Side-chain replacements in a minibinder against a DUF1841 family protein

The starting design was a 91-residue helical minibinder, and its target was a DUF1841 family protein from Pseudomonadaceae.

Target sequence: MQEHDERDEDEGFAEAALIQAIENQLESGDPATAQAVYNKLTLVGHEREDTLRLMALVLAWEIRQMMREQRPFDRERYEQALRALPELPEDDDKSDLAEMPDQ

Starting design: PSEKEIKEIRLSKGMDRFLKELARLLSVVGLETEELDRLLKKAKKAKTPKEKIEAAIEIIELMQEQAFPESIQQILKKFKKKLKKKLKEVN

Here is the predicted structure of the unmutated complex.
Amino acid sequence: MQEHDERDEDEGFAEAALIQAIENQLESGDPATAQAVYNKLTLVGHEREDTLRLMALVLAWEIRQMMREQRPFDRERYEQALRALPELPEDDDKSDLAEMPDQ
Amino acid sequence: PSEKEIKEIRLSKGMDRFLKELARLLSVVGLETEELDRLLKKAKKAKTPKEKIEAAIEIIELMQEQAFPESIQQILKKFKKKLKKKLKEVN
Repeated sequence: MQEHDERDEDEGFAEAALIQAIENQLESGDPATAQAVYNKLTLVGHEREDTLRLMALVLAWEIRQMMREQRPFDRERYEQALRALPELPEDDDKSDLAEMPDQ
Repeated sequence: PSEKEIKEIRLSKGMDRFLKELARLLSVVGLETEELDRLLKKAKKAKTPKEKIEAAIEIIELMQEQAFPESIQQILKKFKKKLKKKLKEVN
């Protein structure tokens, strides 16, 4: 017997957590660059959902750099990468959290 | 199945999905340690909702030890609080 309740509230946690982190930055106003980039992207026509996803990809990218280099989170590097959106930062080998869902 | 059994099954499946997504997030951000590997094996062997919740809390605590930005630490604190509440309810 198939149930419609196969979906739990935790479905999609990894992407949702990164996007929620971006929403936390926008709500707190820290860093101010997050708000500025969000405003610029939405002004030129990116939808909210797409904008948040792009910003989440940058956040994930900086966290991977932090982990690989065993250094603290680099706020300046993160903010520079945000300002470059919609261009994404240089990929490590595995940075496609949202761009290649099938693979 | 009784109402209690359905609630337990739903909680257990929800915890399985949560643990799977947590492992995916850890892989995406590049956290790979022997301690994490041990915790993930413990989570995989967990059979009861209580054991799964305990394993999830341990993994979140390991993540909190990393120097993640405050915006992520806030999320980890919220999930840890929810998991501890669920743990009290199954005891």

Every structure and outcome described here was computed, with no affinity measurement behind it.

The binder met a mostly helical site using helix 1, helix 4 and nearby loops. On helix 1, F18, E21 and L22 gathered around target F13, and L25 lay against target A14 and L18. Binder V29, L31, F68, P69 and I72 covered a nonpolar patch formed by target I63, M66, M67 and F73. Along helix 4, S71 and Q74 hydrogen-bonded to target N24, I75 rested on target A17, Q20 and A21, and F79 reached target F13.

Each mutant was built on the best design so far, called the reference, and compared with it. Residues belong to the binder unless marked as the target's.

1. P69→I lowered predicted affinity. The loop proline had rested on target I63 and F73, and with isoleucine the binder could not be placed reliably. Since both residues are nonpolar, proline's restraint on the backbone may have been what mattered.

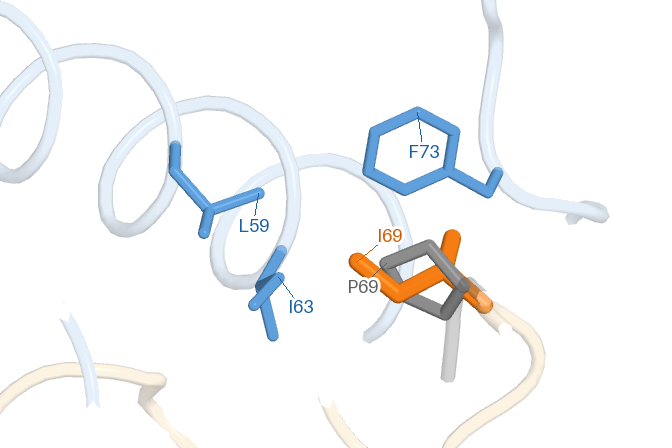
P69→I beside target L59, I63 and F73, with the old side chain in gray, the new one in orange and target residues in blue. Each close-up shows one of several predicted models, with close polar atoms joined by dashes; the text counts only contacts that most of the models share.

2. With F79→I, predicted affinity stayed about level, and the starting design remained the reference. Isoleucine leaned on target F13 as phenylalanine had, suggesting that this contact did not require an aromatic ring.

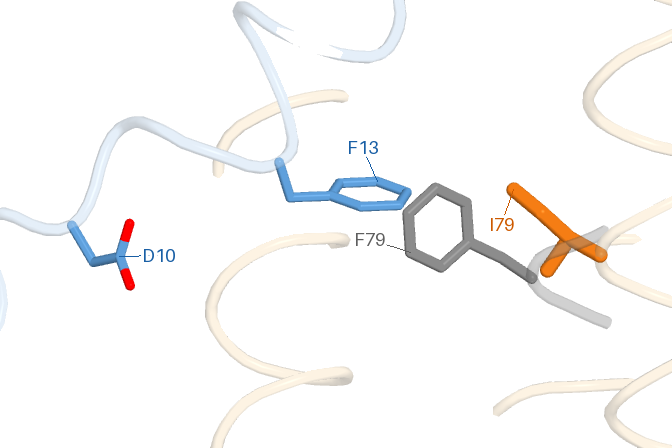
F79→I with target D10 and F13.

3. The L31→R mutant was expected to be a weaker binder. Leucine had lain against target M67, whereas the mutant had no dependable binding geometry. A charged group was probably a poor partner for the nonpolar methionine.

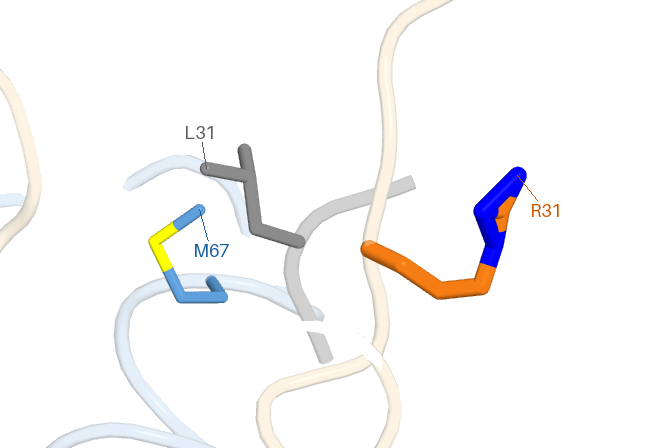
L31→R near target M67, with the mutant overlaid on the reference pose.

4. L25→V + Q74→S made predicted affinity fall. L25 had touched target A14 and L18, and Q74 had hydrogen-bonded to target N24. The shorter side chains may have fallen short of those partners, but the modelled complex was uncertain, and neither replacement could be blamed alone.

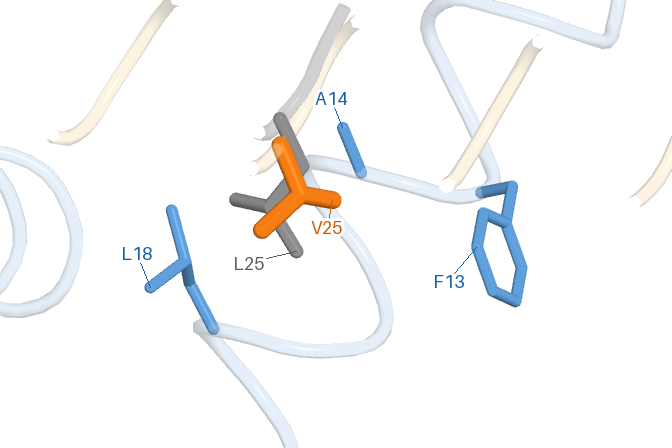
L25→V with target F13, A14 and L18.

5. After L25→Y, predicted affinity dropped. No trustworthy arrangement emerged to show how tyrosine would meet target A14 and L18. Taken with the previous mutant, this hinted that the space suited leucine's size and shape better than a smaller or a bulkier side chain.

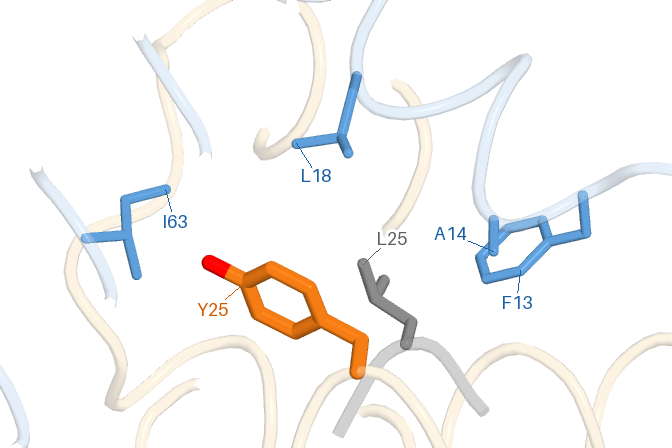
L25→Y superimposed on the reference pose, among target F13, A14, L18 and I63.

6. I75→K gave a binder predicted to be weaker. Isoleucine had covered target A17, Q20 and A21, and the mutant's position on the target was unresolved. Alanines offer nothing to offset a buried charge, which may explain the loss.

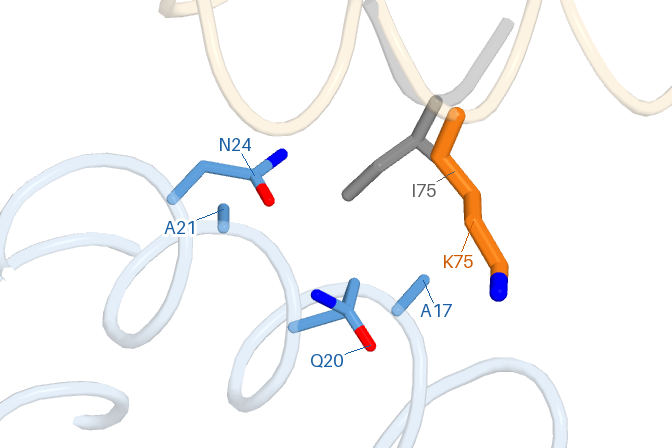
I75→K laid onto the reference pose, with target A17, Q20, A21 and N24.

7. V28→I raised predicted affinity sharply, and this mutant became the reference. Valine had touched target L97 in a loop, whereas residue 28 now made a backbone hydrogen bond to target R64 in a helix. Isoleucine's side chain cannot form such a bond, so its extra bulk may have helped by changing how helix 1 sat. The gain came even though binder E21 now lay near the like charge of target E15.

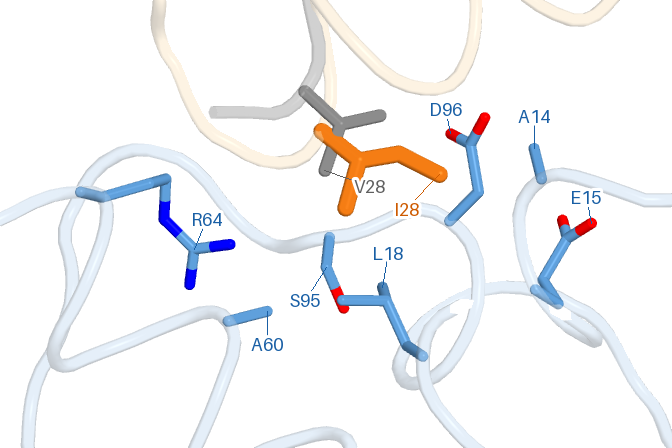
V28→I with target A14, E15, L18, A60, R64, S95 and D96.

8. With E21→S, predicted affinity fell. Serine removed the close approach to target E15 and still touched target F13, but it gave up contact with target G12 and the hydrogen bonds to the backbone of target F13 and A14. Binder R24 also lost its salt bridge to target E15. These interactions were apparently worth more than relief from the repulsion.

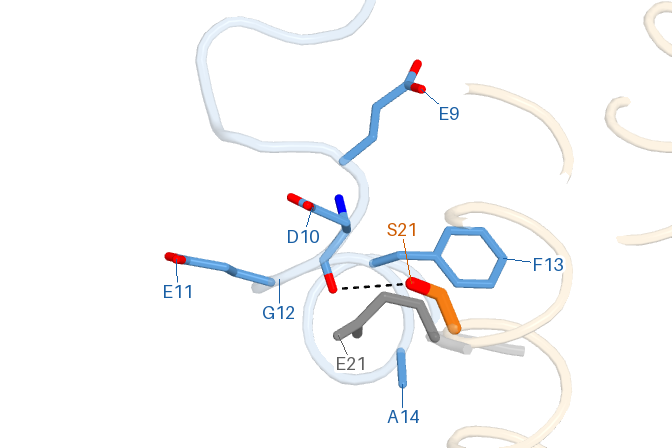
E21→S beside the target stretch from E9 to A14.

9. G14→H + G30→Y was expected to produce a much weaker binder. Neither glycine had made much contact. H14 only grazed target D10, while Y30 lay against target R64, R68 and D93 and hydrogen-bonded to the last. The added contacts did not explain the loss. Replacing a glycine can strain the backbone, but the two replacements were not tested apart.

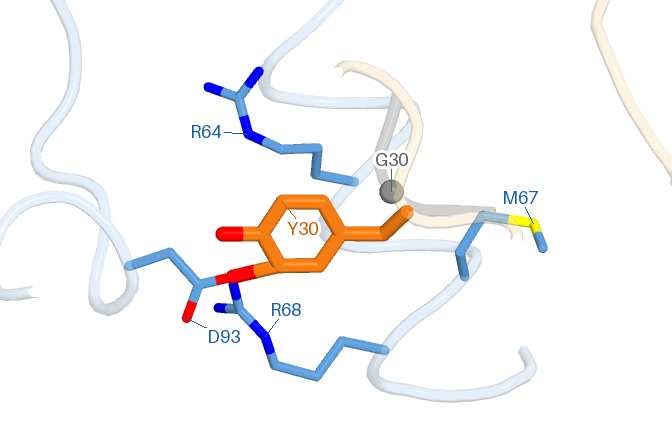
G30→Y with target R64, M67, R68 and D93.

10. L22→V caused a steep fall in predicted affinity. Both side chains touched target F13, so the contacts alone gave no reason. Valine is shorter and less favorable in a helix, and it may have fitted the ring less snugly or unsettled helix 1.

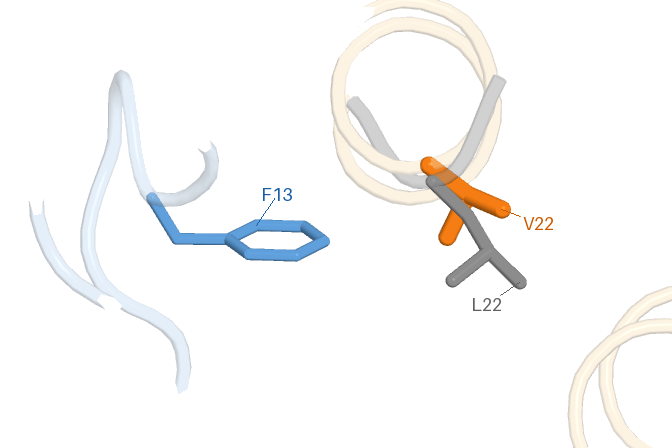
L22→V next to target F13.

11. For R24→H, the prediction was weaker binding. Histidine kept arginine's contact with target A14 but lost the salt bridge to target E15, plausibly because it is shorter and mostly uncharged. Binder E21 was no longer close to target E15, but this evidently did not compensate.

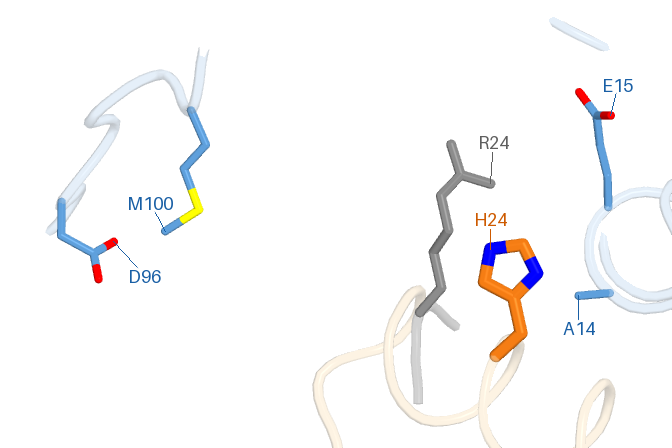
R24→H with target A14, E15, D96 and M100.

12. F18→K lowered predicted affinity greatly. Phenylalanine had contacted target D10 and F13, while lysine formed a salt bridge with the former and left the latter. Binder R17 gained contact with target D10, and binder E21 lost contact with target G12. A new ion pair seemed a poor trade for covering the target's aromatic ring.

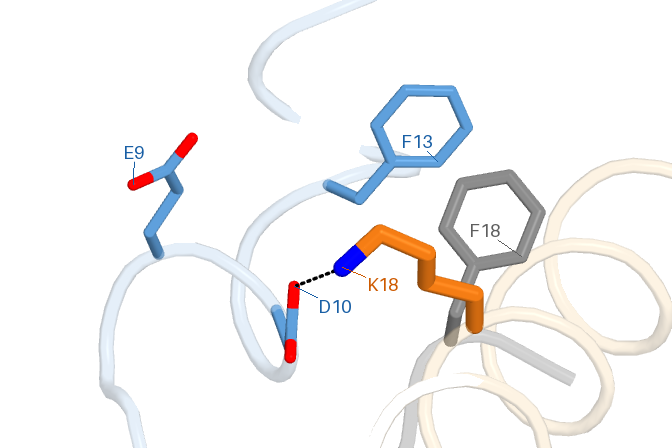
F18→K with target E9, D10 and F13.

13. The R24→N mutant was expected to bind far more weakly. Asparagine lost the salt bridge to target E15 and only brushed target A14, and binder E21 lost its hydrogen bonds to the backbone of target F13 and A14. Histidine had preserved that packing and those hydrogen bonds, which may be why it cost less.

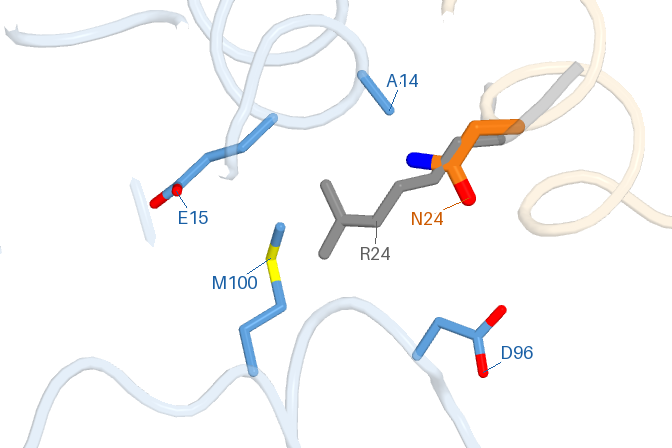
R24→N with target A14, E15, D96 and M100.

14. With I28→Y + P69→F, predicted affinity fell a long way. The reference had a backbone hydrogen bond from I28 to target R64, with binder P69 against target I63 and F73, but the mutant could not be positioned with confidence. The large rings may have crowded the interface, or the loop may have missed its proline, as in mutant 1. Their separate effects were unknown.

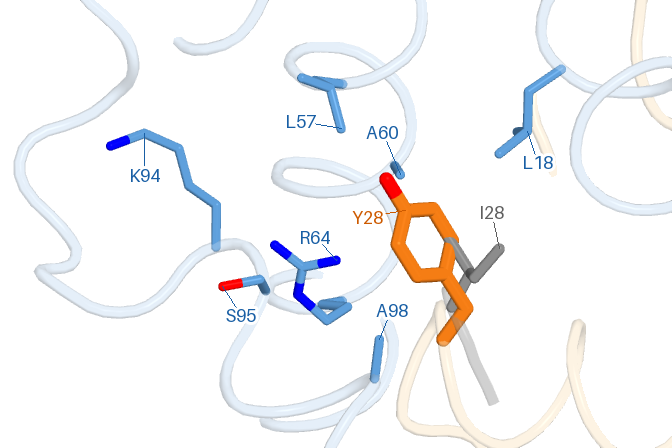
I28→Y with target L18, L57, A60, R64, K94, S95 and A98.

15. With I72→L + F79→R, predicted affinity rose a long way, and both replacements joined I28 in the reference. I72 had pressed on target A21 and I63, which L72 only skimmed, along with target A17. R79 kept the contact with target F13 and also reached target E9, while binder I75 traded target A21 for target F13. Target E15 lost both its salt bridge with binder R24 and its closeness to binder E21. Arginine's long, positively tipped side chain plausibly suited a ring bordered by acidic residues, though neither replacement could be credited alone.

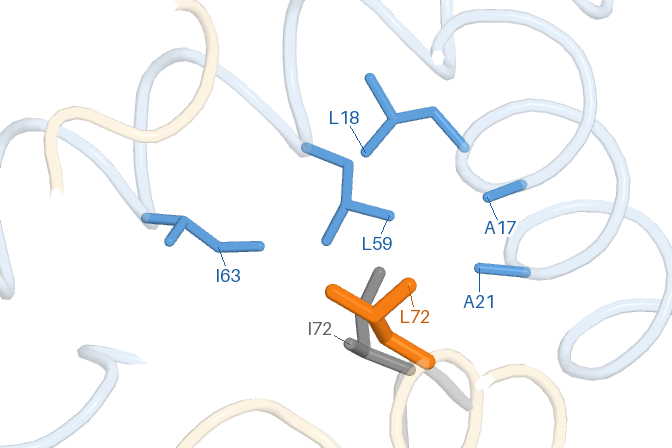
I72→L with target A17, L18, A21, L59 and I63.

16. I75→V was expected to give a stronger binder and was carried forward. Valine retained the contacts with target F13, A17 and Q20 and added target A21, against which binder L72 now settled too. A smaller side chain may have let helix 4 sit closer while, unlike lysine, keeping this surface nonpolar.

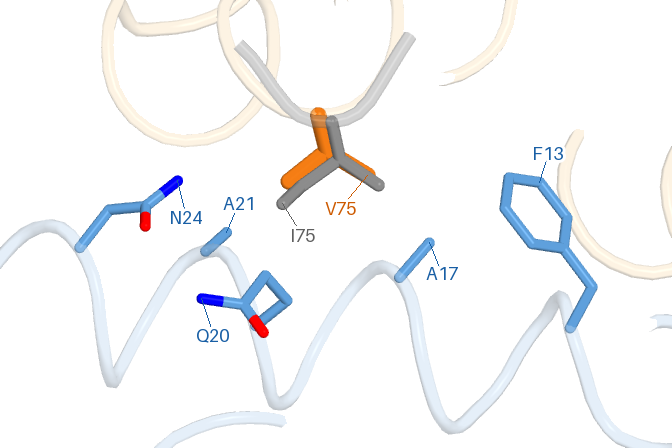
I75→V with target F13, A17, Q20, A21 and N24.

Mutant 16 was the best design overall. It carried V28→I + I72→L + I75→V + F79→R, and its predicted affinity was far above that of the start. In its confidently modelled interface, binder R79 formed a salt bridge with target D10, and binder K82 formed one with target E9.

Final design: PSEKEIKEIRLSKGMDRFLKELARLLSIVGLETEELDRLLKKAKKAKTPKEKIEAAIEIIELMQEQAFPESLQQVLKKRKKKLKKKLKEVN

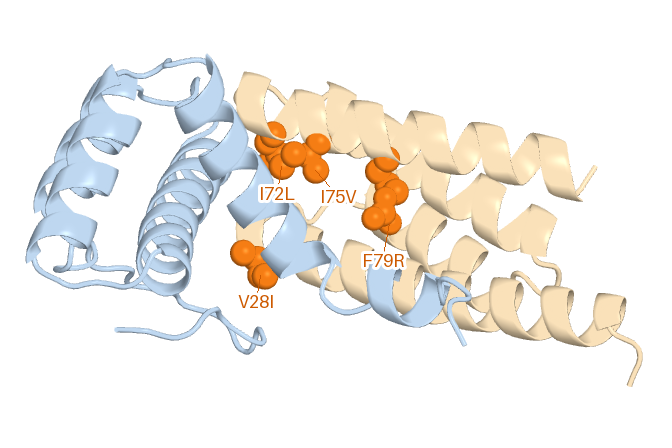
The final complex, with the target in pale blue, the binder in pale orange and the side chains that differ from the start as orange spheres.

The predictions favored a binder that surrounded target F13, with an aromatic ring at position 18, leucine at 22 and a glutamate at 21 that could hydrogen-bond to the target backbone. Farther along helix 1, they preferred arginine at 24, although its salt bridge proved dispensable, leucine at 25 and isoleucine at 28. Over the target's nonpolar patch around I63 and M67, they favored keeping binder L31 and P69. On helix 4, the best design retained the hydrogen bonds to target N24, set a small nonpolar valine at 75 against the target's alanines, and combined leucine at 72 with arginine at 79, near target E9 and D10.

The predictions disfavored positive charges at binder positions 18, 31 and 75, shorter side chains at 21, 22 and 24, and tyrosine at 25. Pairs of replacements that put rings at 14 and 30, or at 28 and 69, also fared poorly. Added charge appeared to suit this target best where it reached the acidic residues while keeping target F13 covered.